Editing a minibinder against a Vibrio DUF4145 protein

The target was a DUF4145 domain-containing protein from Vibrio, possibly one domain of it: MKIKDDKNKFKGLSNIKNASTWFDVLKSDDRSAVLISCAAFDAKLERILDNSFKSGVSNKVVNQFAKRIDLCFELGLISKQVQSELHALREIRNAFAHNIFGCSFENPDVLNELKKVKSAELAGASFNEPRIYFHTAVLILDNALETVIQQNSASDA

The starting design was a 90-residue minibinder: SKEEEIKFLLKFVENVLDRVKKDGGDKDEADKLMKEIDDAFDNLDEDKLKKLLDKIEDFLKDFVKKLDDEMLKPIVNAALSVVGNIREII

Folding the sequences together gives this model.
């Protein structure tokens, strides 16, 4: 409930912008790594959309992670591949939310969603080490989002 | 630790170099760079690592210029960003 619809609650998480800072997040337990990573990505998507609102796009319609992903894609700010892979991470986050006592990267439902992140597979990550696969996915997706953030900031006059 | 963080990031870069090799990058240069990364895991030397990062950056930049694969391009760009991050940690 508190995580839902509070767009300012995780604002500091949009400042996770290099792999050194990500190392601390990705070193934590499975649940923390997933929840914090997804919250950080959602905060970065919100930052991307806030920059686009200076271009005249209304933000009143969007208040959920899934909707922010889709709107960024519809606005041409992220690729279809990035959209798809962020939704896979969102489903992993949902699996952890529904299994409060025992979800991990050994869970078959988590692994089935993780393999949808094809960019991590292309980067040489293996499902034999699903935690490293997840870390690889986060580094790739974070760079994609940070690229968009920097491009929008540079165009701000 | 700082050393653990550098090794974590270097492993990511090594994996991308291996993929670049498989997707048409210069095999001999990629193998050489991957060997130098493996050697760095045994004994991190700041000066040697800076030179290694320069070589990796040049190799990946040259490869991405010629790359038509829209799925691989973001992966190589992420590796270039990670190289920059390692340089800042040092």
């Amino acid at each position: 409930m508190k995580i839902k619809d509070d767009k300012n609650k995780f604002k500091g998480l949009s400042n996770i912008k290099n792999a050194s800072t990500w190392f601390d997040v990705l070193k934590s337990d499975d649940r923390s790594a997933v929840l914090i990573s997804c919250a950080a990505f959602d905060a970065k998507l919100e930052r991307i959309l806030d920059n686009s609102f200076k271009s005249g796009v209304s933000n009143k319609v969007v208040n959920q992670f899934a909707k922010r992903i889709d709107l960024c894609f519809e606005l041409g700010l992220i690729s279809k591949q990035v959209q798809s892979e962020l939704h896979a991470l969102r489903e992993i986050r949902n699996a952890f939310a529904h299994n409060i006592f025992g979800c991990s990267f050994e869970n078959p439902d988590v692994l089935n969603e993780l393999k949808k992140v094809k960019s991590a597979e292309l980067a040489g990550a293996s499902f034999n080490e699903p935690r490293i696969y997840f870390h690889t996915a986060v580094l790739i997706l974070d760079n994609a989002l940070e690229t968009v953030i920097q491009q929008n900031s540079a165009s701000d006059a | 630790s700082k050393e653990e963080e550098i090794k974590f990031l270097l492993k990511f870069v090594e994996n991308v170099l291996d993929r670049v090799k498989k997707d048409g990058g210069d095999k001999d240069e990629a193998d050489k760079l991957m060997k130098e990364i493996d050697d760095a895991f045994d004994n991190l030397d700041e000066d040697k690592l800076k030179k290694l990062l320069d070589k990796i950056e040049d190799f990946l930049k040259d490869f991405v210029k010629k790359l038509d694969d829209e799925m691989l391009k973001p992966i190589v760009n992420a590796a270039l960003s990670v190289v920059g991050n390692i340089r800042e940690i040092i």

The site was largely helical, and the binder met it with helices 1 and 4. Helix 1 faced the target's Ala19, Ser20, Phe23 and Lys27 and the stretch from His135 to Ile140, while helix 4 lay across target Gln81, Ser119, Leu122, Ala123, Ile140 and Asn143. All structures and effects on binding described here were computed, not measured.

The first step, Glu4→Lys + Phe8→Asn + Arg19→Lys, had a strongly negative predicted effect. The binder could no longer be placed with confidence, so only the old contacts offer clues. Glu4 had formed a salt bridge with target Lys27, which a lysine would repel, and Phe8 had rested on target Phe23 and His135, a surface that a small polar asparagine would cover poorly.

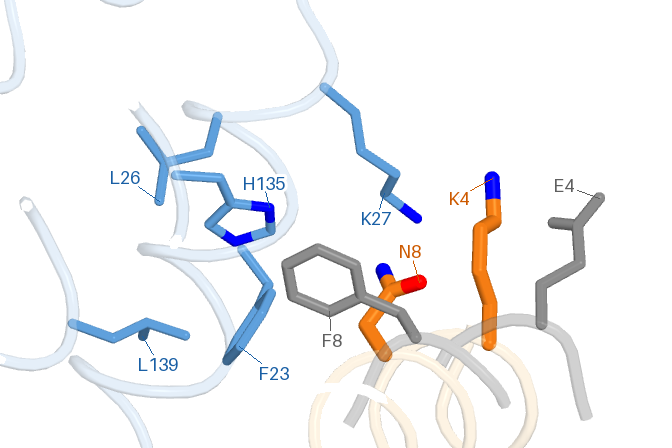
Phe8→Asn and Glu4→Lys near target Phe23, Lys27 and His135, with old side chains gray, new ones orange and target residues blue. In every panel, a dashed line is a polar contact in that particular model; some don't hold up in repeat predictions, and the text doesn't count them.

With Glu5→Arg + Leu9→Val + Arg19→Gly, the predicted effect was also strongly negative. Arg5 kept a hydrogen bond to target Ser20 and added a salt bridge to target Asp24. However, Val9 only grazed target Ala19, and Gly19 gave up the arginine's packing against target Leu122. Those losses, or the flexibility glycine brings to a helix, may have outweighed the gain.

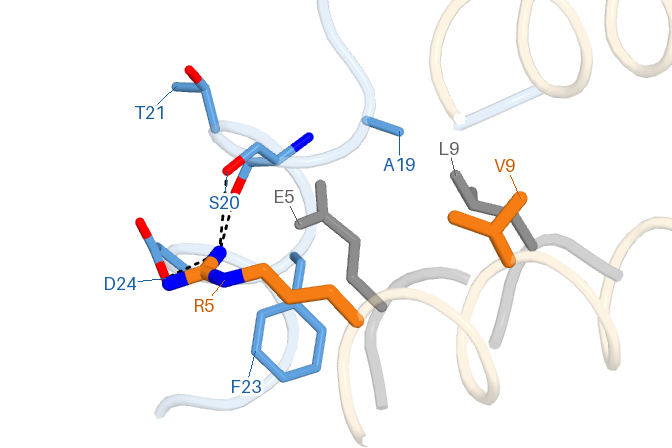
Glu5→Arg and Leu9→Val beside target Ala19, Ser20, Phe23 and Asp24.

Phe8→His + Phe12→Leu + Arg19→Ala gave a large negative predicted effect. No reliable binding mode emerged. Phe12 had sat on target Thr136, Leu139 and Ile140, one helical turn along from Phe8, so shrinking one and making the other more polar probably eroded a shared hydrophobic patch.

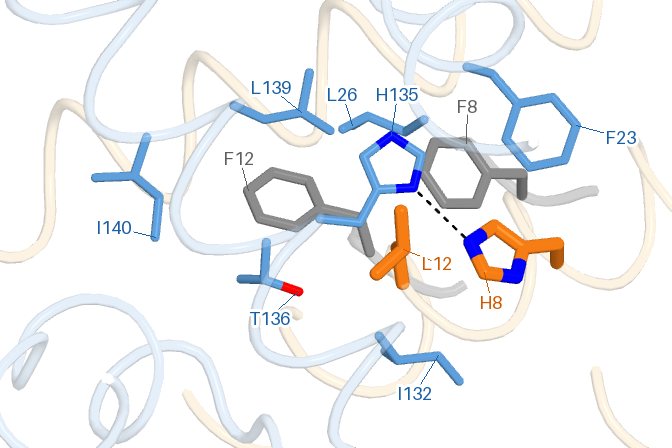
Phe8→His and Phe12→Leu with target Phe23, His135, Thr136, Leu139 and Ile140.

For Arg19→Met + Ala78→Gln + Ile89→Asn, the prediction was sharply negative, with the complex left uncertain. Ala78 had fitted against target Ile140 and Asn143, where a glutamine may have lacked room. Ile89 had hardly reached target Ser20, though replacing it could have affected the binder's own fold.

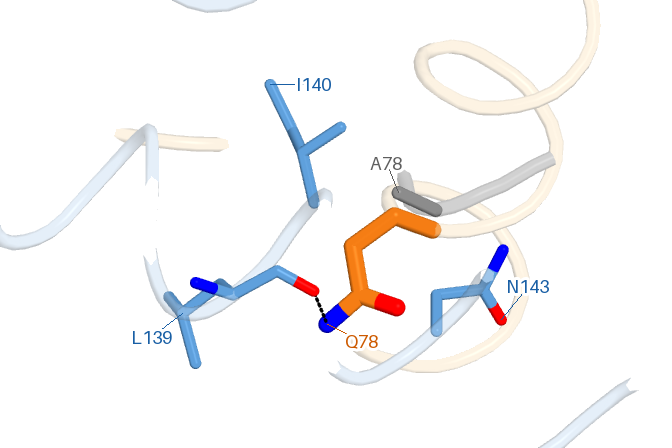
Ala78→Gln next to target Leu139, Ile140 and Asn143.

Next came Glu4→Tyr + Phe12→Asn + Asn85→Trp, whose predicted effect was strongly negative. No dependable arrangement was found. The edits removed the charge facing target Lys27, offered an amide to the greasy target Leu139 and Ile140, and put a bulky ring where Asn85 had met target Ala19. Any of these could have contributed.

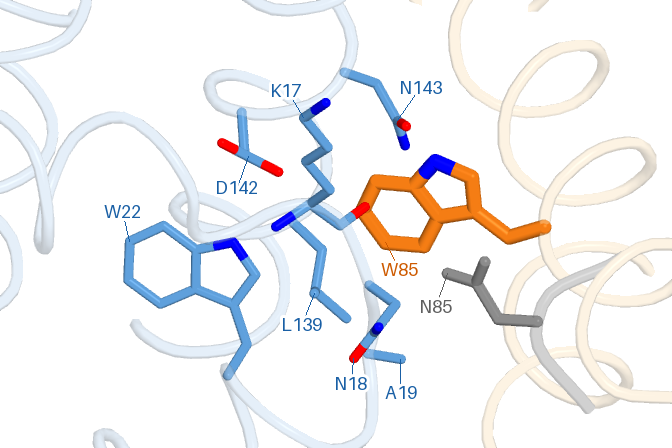
Asn85→Trp among target Asn18, Ala19, Trp22 and Asn143.

Glu4→Asp + Phe12→Leu + Ile89→Val was heavily negative in the prediction. Although each edit preserved charge or hydrophobicity, the binder's position became uncertain. Phe12 had the broadest contacts of the three, suggesting that leucine could not stand in for its flat ring, though that edit was not isolated.

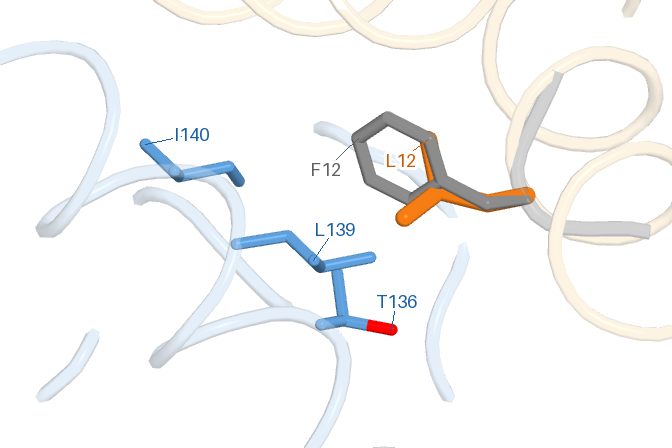
Phe12→Leu by target Thr136, Leu139 and Ile140, with the variant superimposed on the earlier design.

The predicted effect of Glu5→Met + Phe12→Ser + Asn85→Tyr was large and negative, and the docking was unreliable. Methionine could not reproduce Glu5's hydrogen bond to target Ser20, and serine would leave most of Phe12's space against target Leu139 and Ile140 empty.

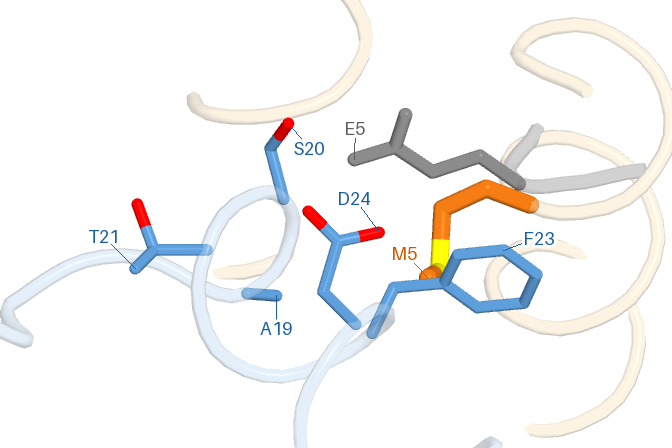
Glu5→Met near target Ser20, Phe23 and Asp24, with the variant superimposed on the earlier design.

Glu4→Ile + Phe12→Tyr + Ser81→Asn likewise had a strongly negative predicted effect. No trustworthy complex resulted. Tyrosine kept the ring, but its hydroxyl may have been hard to bury against target Leu139 and Ile140. Isoleucine also ruled out the salt bridge to target Lys27, while Ser81 had only skimmed target Asn143.

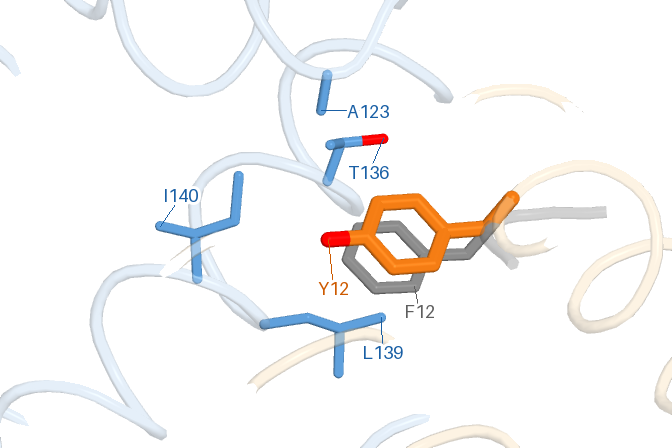
Phe12→Tyr with target Ala123, Thr136, Leu139 and Ile140.

For Glu5→Phe + Pro74→Met + Asn85→Asp, the predicted effect was positive, and this design replaced the start as the running best. Phe5 traded the hydrogen bond to target Ser20 for packing on target Ala19 and Phe23. Pro74 had scarcely met target Asn143, whereas Met74 reached target Gln81, Val82 and Ile140. Asp85 stayed against target Ala19. Nearby, binder Met71, Leu72 and Ile75 gained contacts with target Lys118, Leu122 and Ile140, respectively. Broader nonpolar coverage, perhaps with a more regular helix once the proline was gone, is a plausible explanation, but the credit belongs to the edits jointly.

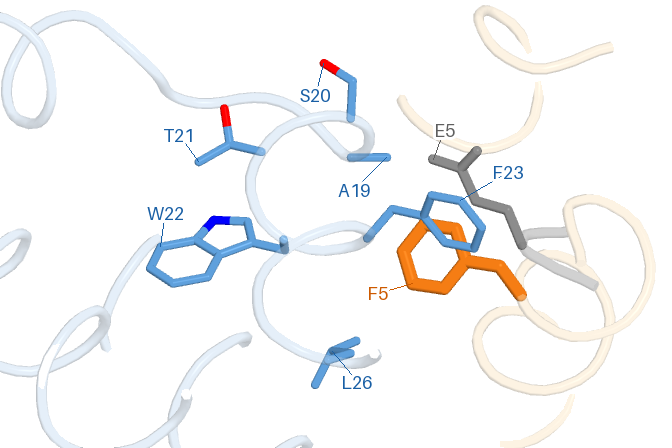
Glu5→Phe beside target Ala19, Ser20, Trp22 and Phe23.

On that new background, Asn15→Ile + Arg19→Met + Ala78→Pro produced a strongly negative predicted effect. The binder had no well-defined placement. Arg19 had been hydrogen-bonding to the backbone of target Leu122, which methionine cannot do, and a proline could distort helix 4 just where Ala78 met target Ile140.

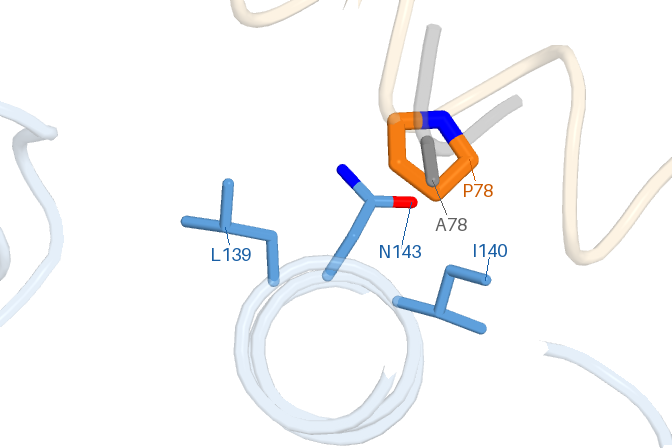
Ala78→Pro near target Leu139, Ile140 and Asn143.

Phe12→Trp + Met71→Phe + Ala78→Met came out strongly negative in the prediction, without a credible complex. Each edit added bulk to an existing contact: Phe12 and Ala78 both met target Ile140, and the flexible Met71 lay among target Gln81, Lys118, Ser119 and Leu122. Overcrowding is a reasonable guess.

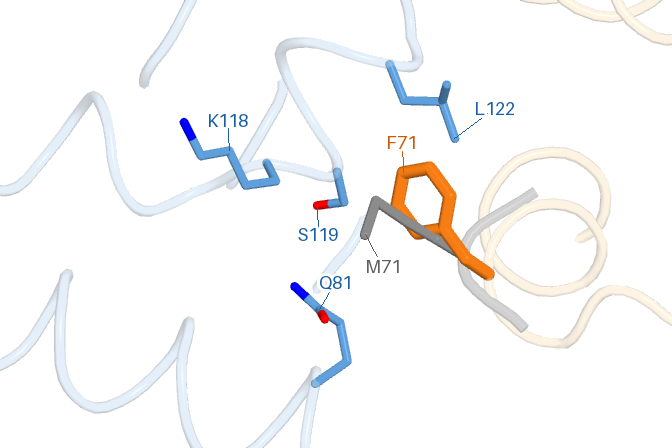
Met71→Phe among target Gln81, Lys118, Ser119 and Leu122, with the variant superimposed on the earlier design.

A large negative predicted effect followed Phe5→Leu + Phe8→Met + Met74→Ala. The docking was again uncertain. These edits removed the rings covering target Phe23 and His135 and cut back the side chain that reached target Val82 and Ile140. The replacements were still hydrophobic, so size and shape probably mattered too.

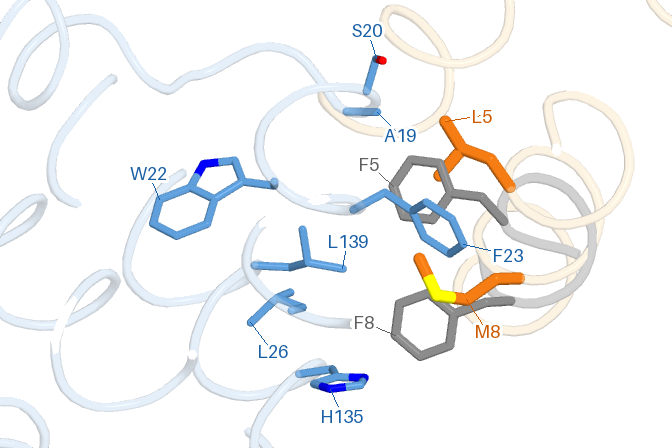
Phe5→Leu and Phe8→Met with target Ala19, Phe23, Leu26, His135 and Leu139.

With Ala78→Ile + Ser81→Leu + Asp85→Leu, the predicted effect was strongly negative. Here the binder shifted on the target. Ile78 contacted target Ile140 and Asn143, Leu81 loosened the serine's contact with that asparagine, and Leu85 left target Ala19 for target Leu13 and Ile16. Binder Phe8, Met71 and Met74 lost contacts with target Leu139, Lys118 and Gln81, respectively. The added bulk seems to have levered helix 4 out of its seat.

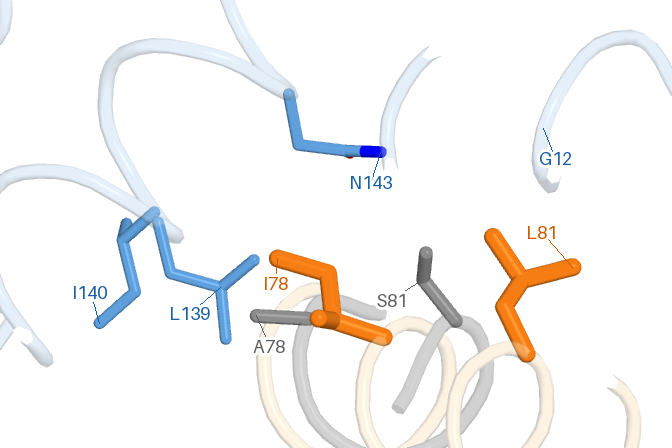
Ala78→Ile and Ser81→Leu near target Gly12, Leu139, Ile140 and Asn143.

Lys2→Val + Met71→Lys + Asp85→His was about neutral in the prediction, and the running best stood. Val2 brushed target Phe23, Lys71 retained only target Gln81 among the methionine's partners, and His85 moved off target Ala19. Binder Arg19 also lost its hydrogen bond to target Leu122. New packing of binder Phe5 on target Trp22 and binder Glu88 on target Ile16 may have compensated.

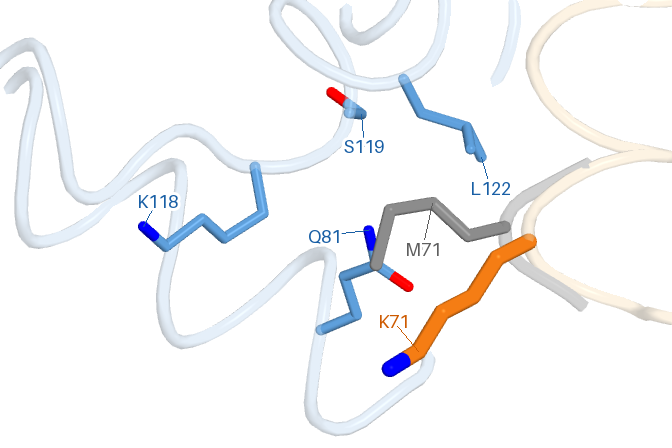
Met71→Lys with target Gln81, Lys118, Ser119 and Leu122.

Glu4→Asp + Leu9→Val + Asp23→Glu had a positive predicted effect and became the running best. Glu4 had by then lost any steady contact, whereas Asp4 lay against target Phe23. Val9 gave up target Leu139 and just reached target Ala19, and binder Glu23 lightly touched target Leu122. Binder Phe8 gained target Ile132 and Asn77 made a backbone hydrogen bond to target Asn143, but binder Phe8 and Phe12 both lost target Leu139. These mixed changes do not clearly explain the gain. Asp4 and Val9 had each appeared in a poor design earlier, a reminder that a combination's outcome need not apply to each edit.

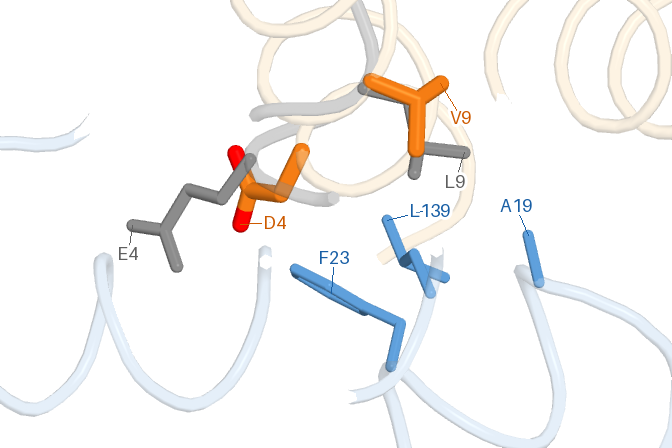
Glu4→Asp and Leu9→Val beside target Ala19, Phe23 and Leu139.

That design was the best overall, with a confidently modelled interface and predicted binding far better than the start's. It carried Glu4→Asp + Glu5→Phe + Leu9→Val + Asp23→Glu + Pro74→Met + Asn85→Asp.

Its sequence was: SKEDFIKFVLKFVENVLDRVKKEGGDKDEADKLMKEIDDAFDNLDEDKLKKLLDKIEDFLKDFVKKLDDEMLKMIVNAALSVVGDIREII

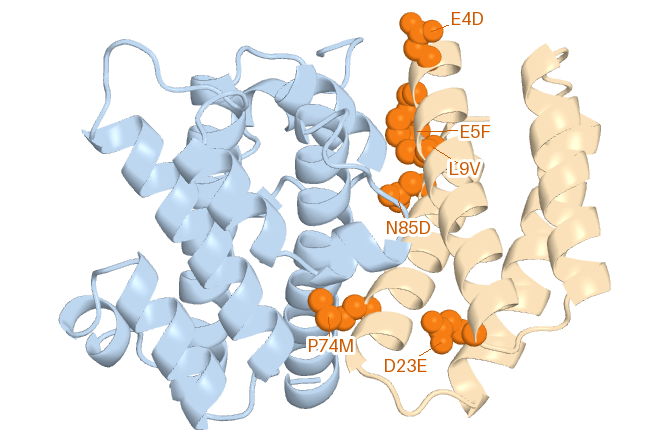
The final complex, with the target pale blue, the binder pale orange and side chains that differ from the start as orange spheres.

For this target, the predictions favor a row of phenylalanines on binder helix 1: Phe5 on target Ala19 and Phe23, Phe8 on target Phe23, Ile132 and His135, and Phe12 on target Thr136 and Ile140. Further along, they favor Arg19, which both packs against target Leu122 and hydrogen-bonds to its backbone. On helix 4 they favor flexible or aliphatic side chains, with Met74 reaching target Gln81, Val82 and Ile140, Leu72 and Ile75 covering target Leu122, and a small Ala78 against target Ile140. Position 71 appears more forgiving, as lysine replaced methionine in a neutral step. At the rim, polar Asp85 and Glu88 suit target Ala19 and Asn18, while Glu70 hydrogen-bonds to target Ser79.

The predictions argue against replacing binder Phe8, Phe12 or Arg19, putting proline or anything bulkier than alanine at position 78, and placing large hydrophobic residues at position 85. Every design with such an edit fared far worse, although none of those edits was tested alone.